# Designing a minibinder against a LuxR-related regulator

The target was a LuxR C-terminal-related transcriptional regulator from Mycobacteriales, possibly a single domain of the full protein.

Target sequence: MRRGLTGIRRLDRPALADRERQVLLAWLLGTTKESAARELFVSPYTVKTHIDRIRRKYDSLGRPAKSKVALLLRVIEDGLIEIDQIRDHI

The 64-residue starting minibinder: SPIRFFFLLVRAFREVKNSRKKTRRIREEVRRLLRLIARAARRLPDNPEAQRLYREVLREAREE

Here is the predicted structure of the unmutated complex.
């Protein structure tokens, strides 16, 4: 039902497991998937797989995030990155 | 840390700006980043590094 969008806009956000959130933050705050992989003790392929899964979750919600910057904007909009988390891990 | 969040946004802006292809979607992303950077900079009025970097961002945004 679309009539509820006229006065108040609410954004559905993906359900992210703790590991998916960890991987997302390490990649978005770092420079490469390889640096995130080293930080998390996984392969770069594992980082890619998690990022792809997160993107598919956004796509299924009608909020696609095809680029790194697009995904960053989504997670800021959804409150998935917080200032305190940035302080402690980067 | 408002300063680390600000630096993250500036880095993202520079990555998009260094893109070879400037699609309509990418230009929209740049505009959204610039708004967020401006808001973040206002939270750091007494931080000279942040204010200097914000002025650099504004200059870089005008170059295209």
């Amino acid at each position: 039902m679309r009539r509820g969008l006229t006065g108040i806009r609410r954004l559905d956000r993906p359900a992210l497991a703790d590991r998916e959130r960890q991987v997302l933050l390490a990649w978005l705050l770092g420079t490469t998937k390889e640096s995130a992989a080293r930080e998390l003790f996984v392969s770069p392929y594992t980082v890619k797989t998690h990022i792809d899964r997160i993107r598919r979750k956004y796509d299924s919600l009608g909020r696609p995030a095809k680029s790194k910057v697009a995904l960053l904007l989504r997670v800021i909009e959804d409150g998935l990155i917080e200032i305190d988390q940035i302080r402690d891990h980067i | 840390s408002p300063i680390r969040f600000f630096f993250l946004l500036v880095r993202a802006f520079r990555e998009v700006k260094n893109s070879r292809k400037k699609t309509r979607r990418i230009r929209e992303e740049v505009r959204r980043l610039l708004r967020l950077i401006a808001r973040a900079a206002r939270r750091l009025p007494d931080n000279p590094e942040a204010q200097r970097l914000y002025r650099e961002v504004l200059r870089e945004a005008r170059e295209e």

The site was largely helical and hydrophobic, taking in the target's L28, L29, V69, L72, L73, I76 and I83, with acidic residues nearby. The binder faced it with helices 1 and 2. No affinity experiments stand behind what follows; structures and outcomes alike are computed predictions. Each variant carried a single mutation on the running best, initially the starting design.

## Along helix 1

The first variant was R4V. The binder's R4 had made a hydrogen bond to the backbone of target I90. This variant was predicted to bind less tightly than the running best and was dropped. No reliable pose emerged for it. Valine cannot donate a side-chain hydrogen bond, which may have cost the binder an anchor.

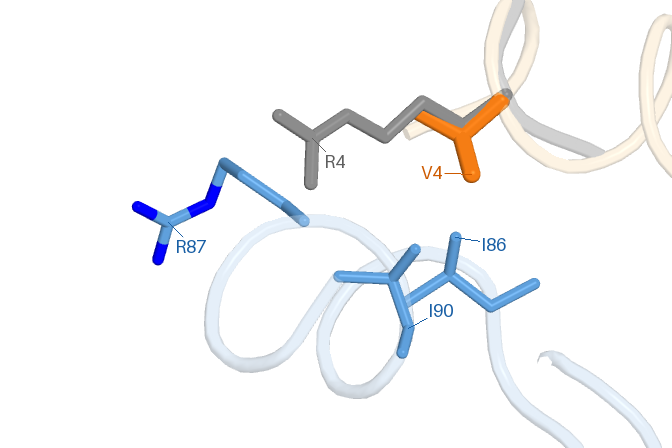
R4V laid onto the earlier design's pose near target I86, R87 and I90, with the old side chain gray, the new one orange and target residues blue. Each close-up shows one of several predicted models, with close polar atoms joined by dashes; the text follows the consensus of the predictions, so the two can differ.

L8A shortened a binder leucine that lay against target L29. Scored against the running best, its predicted binding was far better, and it became the new running best. Alanine still touched L29, while the binder's R4 gained contact with L29 and its F5 reached target I81. The leucine had probably been too bulky, and trimming it seems to have let its neighbors settle onto the target.

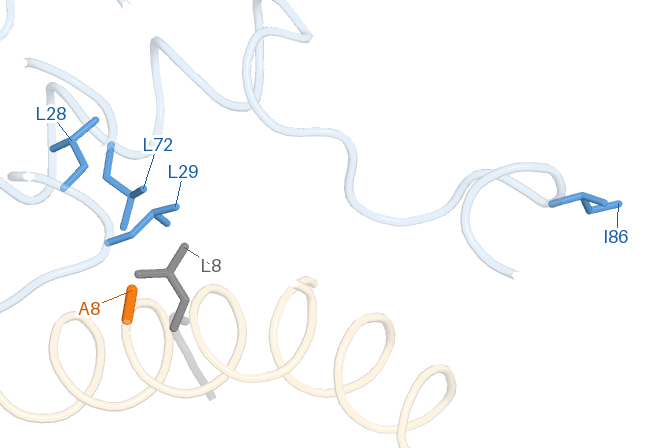
L8A with target L28, L29, L72 and I86.

R4F replaced a binder arginine that now rested on target L29, hydrogen-bonded to the backbone of A26 and L29, and formed a salt bridge with target E39. Predicted affinity declined steeply from the running best, and the variant could not be placed with confidence. Phenylalanine offers hydrophobic surface but neither charge nor a hydrogen-bond donor, so the polar interactions were probably what mattered.

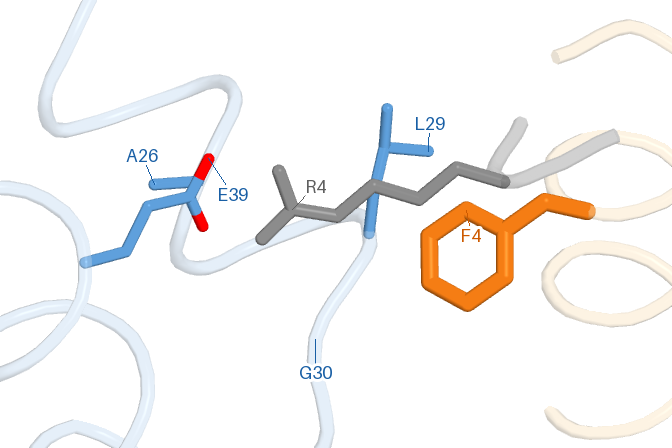
R4F with target A26, L29, G30 and E39.

V16W enlarged a binder valine that sat against target V69. The variant was expected to bind less tightly than the running best and was discarded. Tryptophan only grazed V69, and the binder's F5, A12 and L33 lost contact with target L29, V69 and L73, respectively. Binder L9 and E29 found new contacts, but binder R32 came close to the like-charged target R74. The large ring apparently disturbed the fit well beyond its own position.

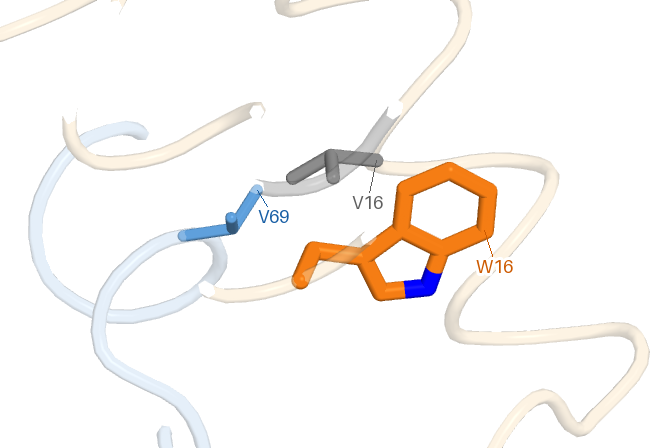
V16W with target V69.

## Position 43 and the target's D84

R43T removed a helix 2 arginine that leaned on target D84 and formed a salt bridge with it. Its computed binding was judged equivalent to the running best, which stayed in place. Threonine made no lasting contact with the target, and the binder's R4 lost its hydrogen bond to the L29 backbone. The salt bridge seemed dispensable, perhaps because exposed charges are nearly as well satisfied by water.

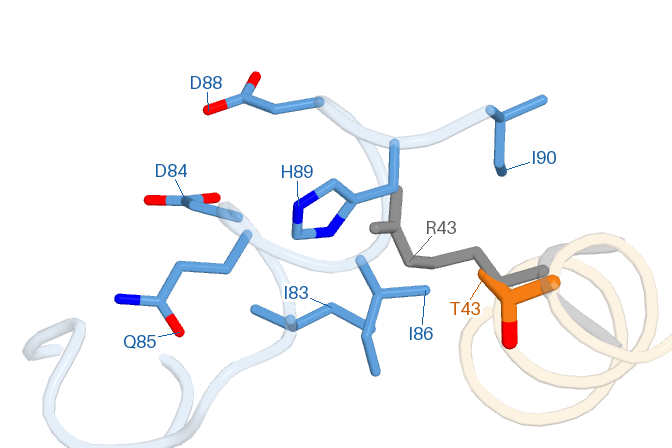
R43T with target residues including I83, D84, I86 and D88.

R43A cut the same D84-contacting arginine back to a methyl group. Predicted affinity showed no real departure from the running best, so R43 was retained. Alanine touched target I86 and R87 instead. With such different side chains performing alike, this position probably contributed little.

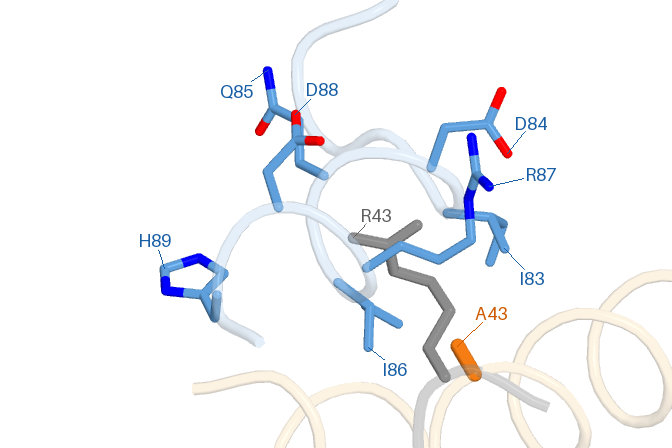
R43A with target residues including D84, I86 and R87.

## Position 4 and the target's E39

R4V was tried again, now alongside A8, where the arginine engaged target L29, E39 and the backbone of A26 and L29. This variant was predicted to bind far less tightly than the running best and was rejected. Again there was no trustworthy pose. The drop was larger than in the starting design, consistent with arginine having more interactions to lose. Neither a small nor a large hydrophobic residue had been able to stand in for it.

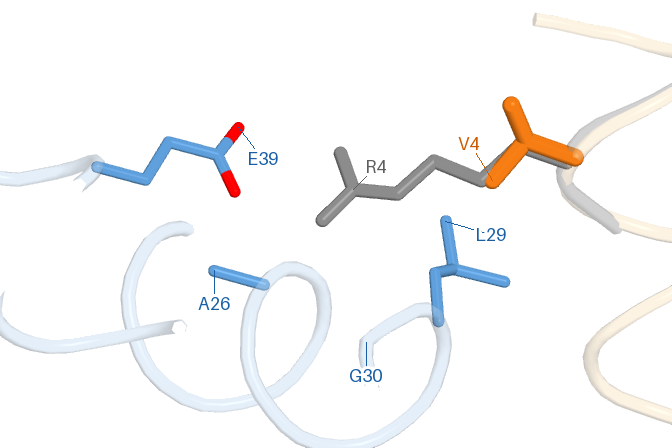
R4V with target A26, L29, G30 and E39.

## The middle of helix 2

L36Y replaced a binder leucine that touched target I76. Against the running best, its modelled binding was judged better, and it was carried forward together with L8A. Tyrosine spread across target L73, I76 and I83, and the binder's R32 gained packing against target E77. The gain plausibly came from the broad ring covering a hydrophobic patch that leucine had only partly reached.

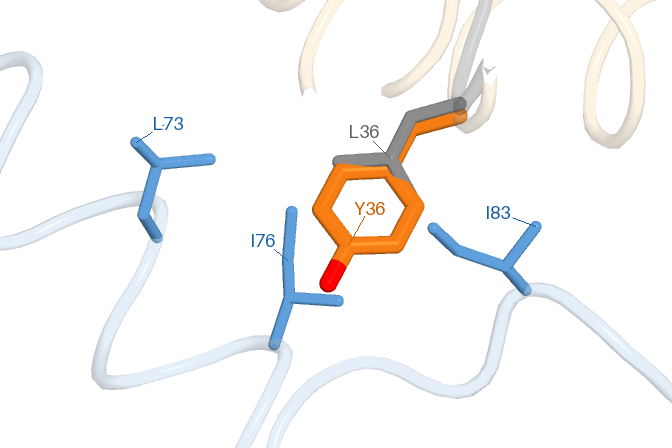
L36Y with target L73, I76 and I83.

L33Y made the same substitution one turn earlier, at a binder leucine resting on target L73. Predicted affinity fell far below the running best, so L33 stayed. Tyrosine contacted target V69, L72 and L73 and hydrogen-bonded to the V69 backbone. However, the binder's R11 lost its packing on target T31, as did R32 on E77. The ring may have wedged the partners apart, a reminder that a richer set of local contacts can come with a poorer overall fit.

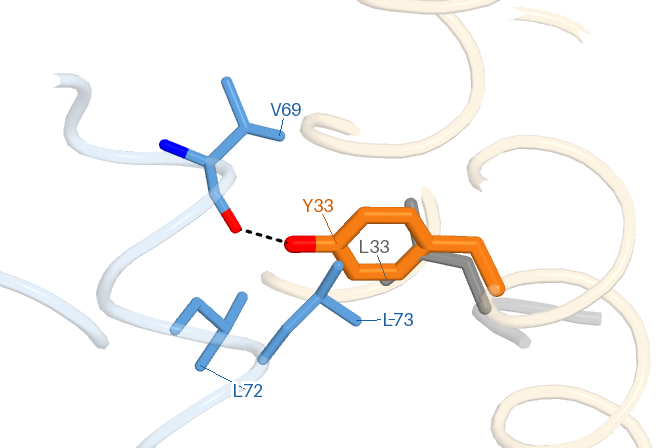
L33Y with target V69, L72 and L73.

## Alanines on both helices

A8Y put a large ring in place of the binder alanine touching target L29. The variant was expected to bind much less tightly than the running best and was dropped. Tyrosine reached target L28, L29 and L72, but the binder shifted. Its R4 and F5 both came off L29, R4 lost the salt bridge to target E39, and R32 approached target R74. Since both leucine and tyrosine fared far worse than alanine, space here was probably very limited.

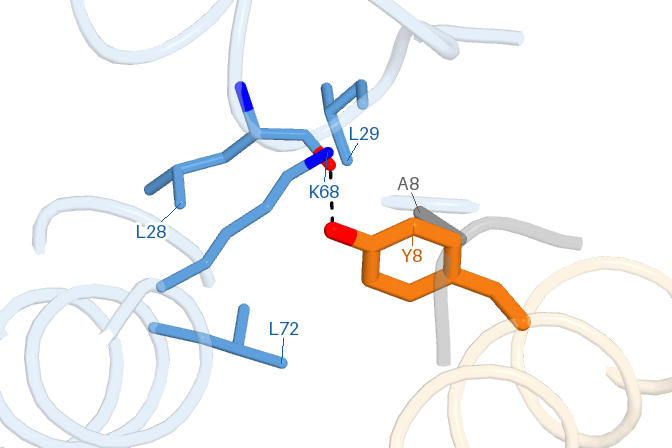
A8Y with target L28, L29, K68 and L72.

A40L extended a binder alanine that only brushed target I83. Its computed binding was judged worse than the running best, and alanine was kept. Leucine made fuller contact with I83, with no evident losses elsewhere, so the contacts did not explain the decline.

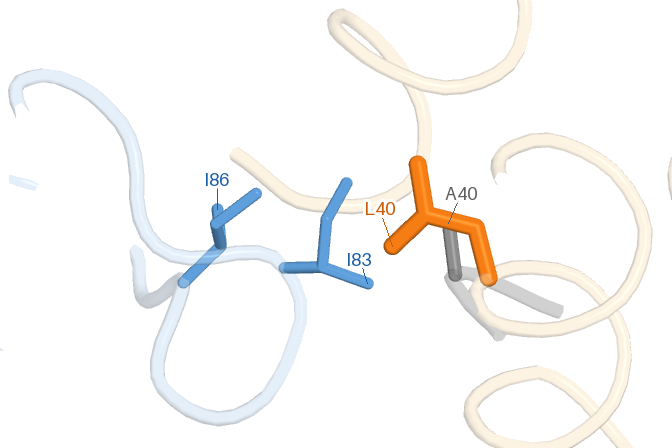
A40L with target I83 and I86.

A12M lengthened a binder alanine lying against target V69. Predicted affinity dropped sharply from the running best, and the mutation was discarded. Methionine touched target L28, K68, V69 and L72, and binder L33 gained contact with V69. Meanwhile, binder R4 lost its packing on target L29, R11 its hydrogen bond to the L29 backbone, and R32 its packing on E77. As at position 8, extra bulk probably kept helix 1 from seating closely.

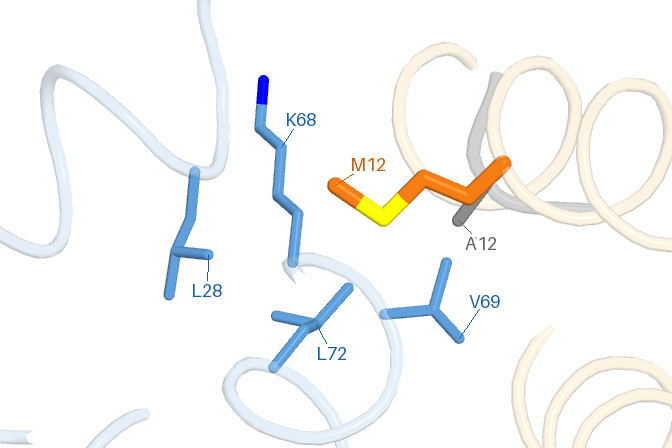
A12M with target L28, K68, V69 and L72.

## Around the target's L29

F5L changed a binder phenylalanine that spanned target L29, I76, I81 and I83. This variant was predicted to bind about as tightly as the running best, so F5 remained. Leucine kept L29, I81 and I83 but missed I76, and binder R32 lost its packing on target E77. A sizable hydrophobic side chain appeared sufficient, whether aromatic or not, perhaps because binder Y36 also covered I76.

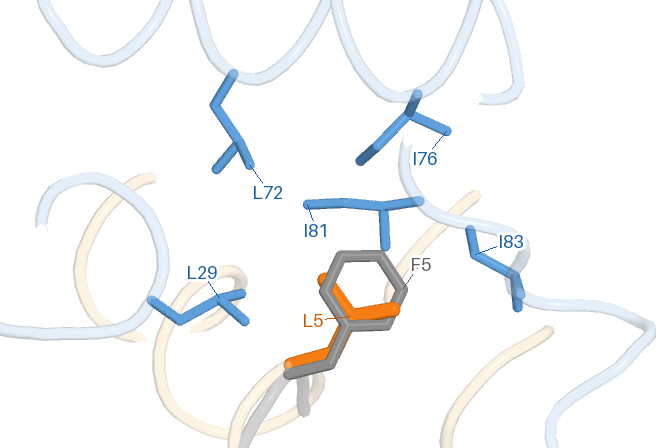
F5L with target L29, L72, I76, I81 and I83.

R11E reversed the charge of a binder arginine that hydrogen-bonded to the backbone of target L29 and G30 and lay against T31. Scored against the running best, its predicted binding was worse, and it was not kept. Glutamate held no persistent contact with the target. Arginine can donate hydrogen bonds to backbone carbonyls exposed at a helix end, whereas the shorter, negative glutamate cannot, which likely accounted for the loss.

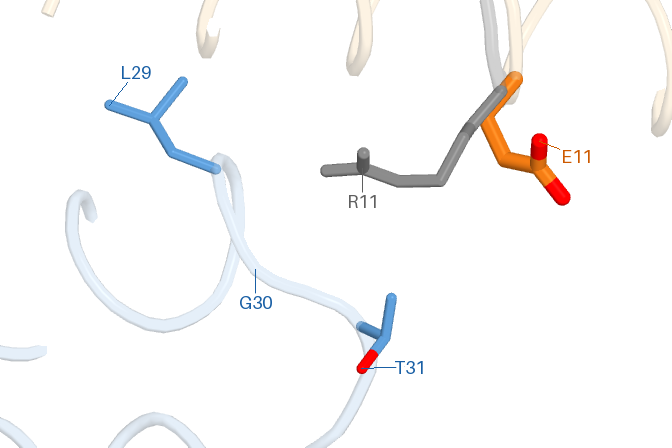
R11E with target L29, G30 and T31.

## The flanks of the two helices

I26D placed a charge at a helix 2 position where the binder's isoleucine had no stable target contact. Predicted affinity was essentially unchanged, and the running best stood. Aspartate did not engage the target either, which probably explained why so large a chemical change mattered so little.

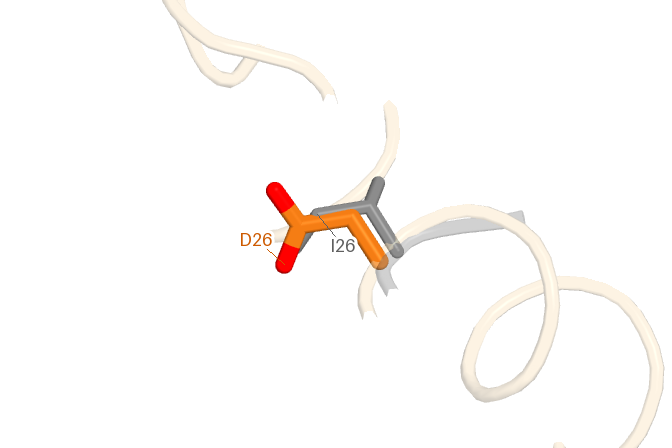
I26D, with no target residue close enough to be drawn.

E29Q neutralized a binder glutamate that rested on target L73. The variant was expected to bind about as tightly as the running best and was not adopted. Glutamine kept the L73 contact, although binder R32 lost its packing on target E77. The two side chains have similar shapes, suggesting that this contact did not depend on charge.

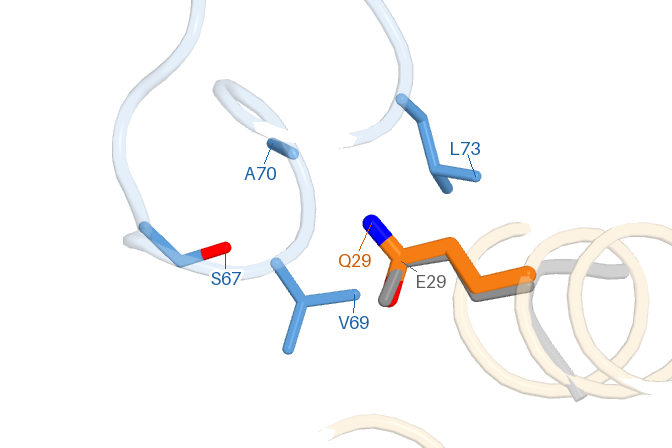
E29Q with target S67, V69, A70 and L73.

I3L swapped in an isomer of the binder's I3, which had no regular contact with the target. Its modelled binding was judged equivalent to the running best, and I3 stayed. Leucine likewise remained clear of the target. The salt bridge between binder R39 and target D84 disappeared without apparent cost, hinting again that pairing with D84 was optional.

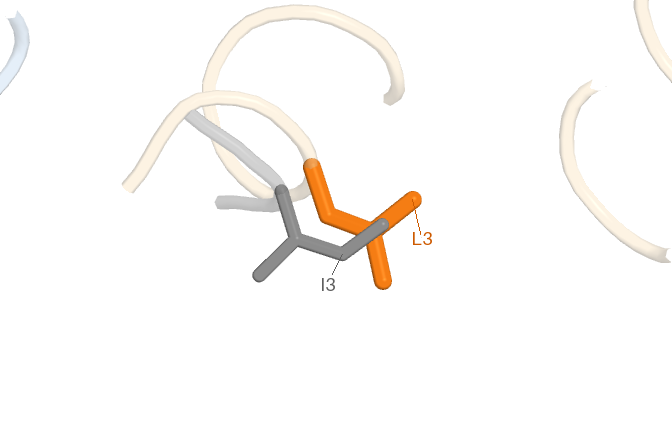
I3L, with no target residue close enough to be drawn.

R32L replaced a binder arginine that lay against target L73 and E77 and formed a salt bridge with E77. Predicted affinity showed no clear departure from the running best, which was retained. Leucine kept only the L73 contact. Either the salt bridge was worth little, or hydrophobic packing made up for it.

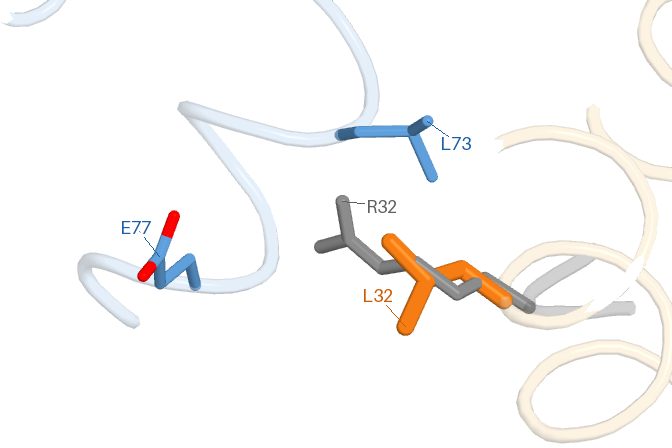
R32L with target L73 and E77.

## The whole interface

The best design overall carried L8A and L36Y. It was predicted to bind far better than the starting design, with a confidently modelled interface.

Final sequence: SPIRFFFALVRAFREVKNSRKKTRRIREEVRRLLRYIARAARRLPDNPEAQRLYREVLREAREE

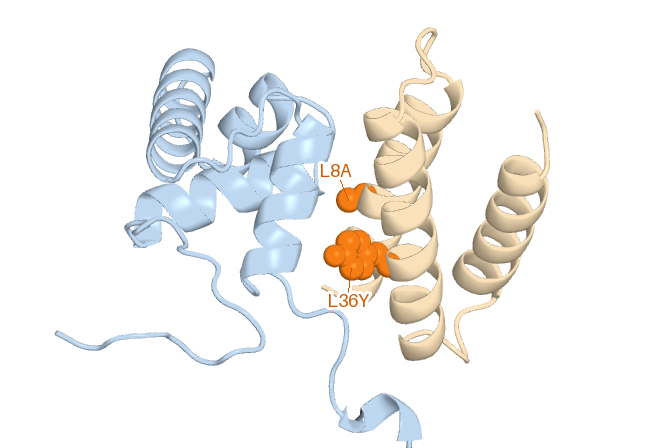
The whole final complex, with the target pale blue, the binder pale orange and the side chains that differ from the start shown as orange spheres.

On helix 1, the predictions favor small side chains at binder positions 8 and 12, facing target L29 and V69, and valine over tryptophan at 16. They favor arginine at 4, reaching target L29 and E39, and at 11, donating hydrogen bonds to the backbone of L29 and G30. Position 5 suits a sizable hydrophobic residue, either phenylalanine or leucine, against target L29, I81 and I83.

On helix 2, they favor tyrosine at 36, across target L73, I76 and I83, but leucine at 33 and alanine at 40. Binder positions 3, 26, 29, 32 and 43 tolerated the mutations tried, and the salt bridges to target E77 and D84 each looked dispensable. By these predictions, the things to avoid are hydrophobic replacements for the binder's R4, a negative charge in place of its R11, and added bulk at 8, 12, 16, 33 or 40, even where the larger side chain touches more of the target.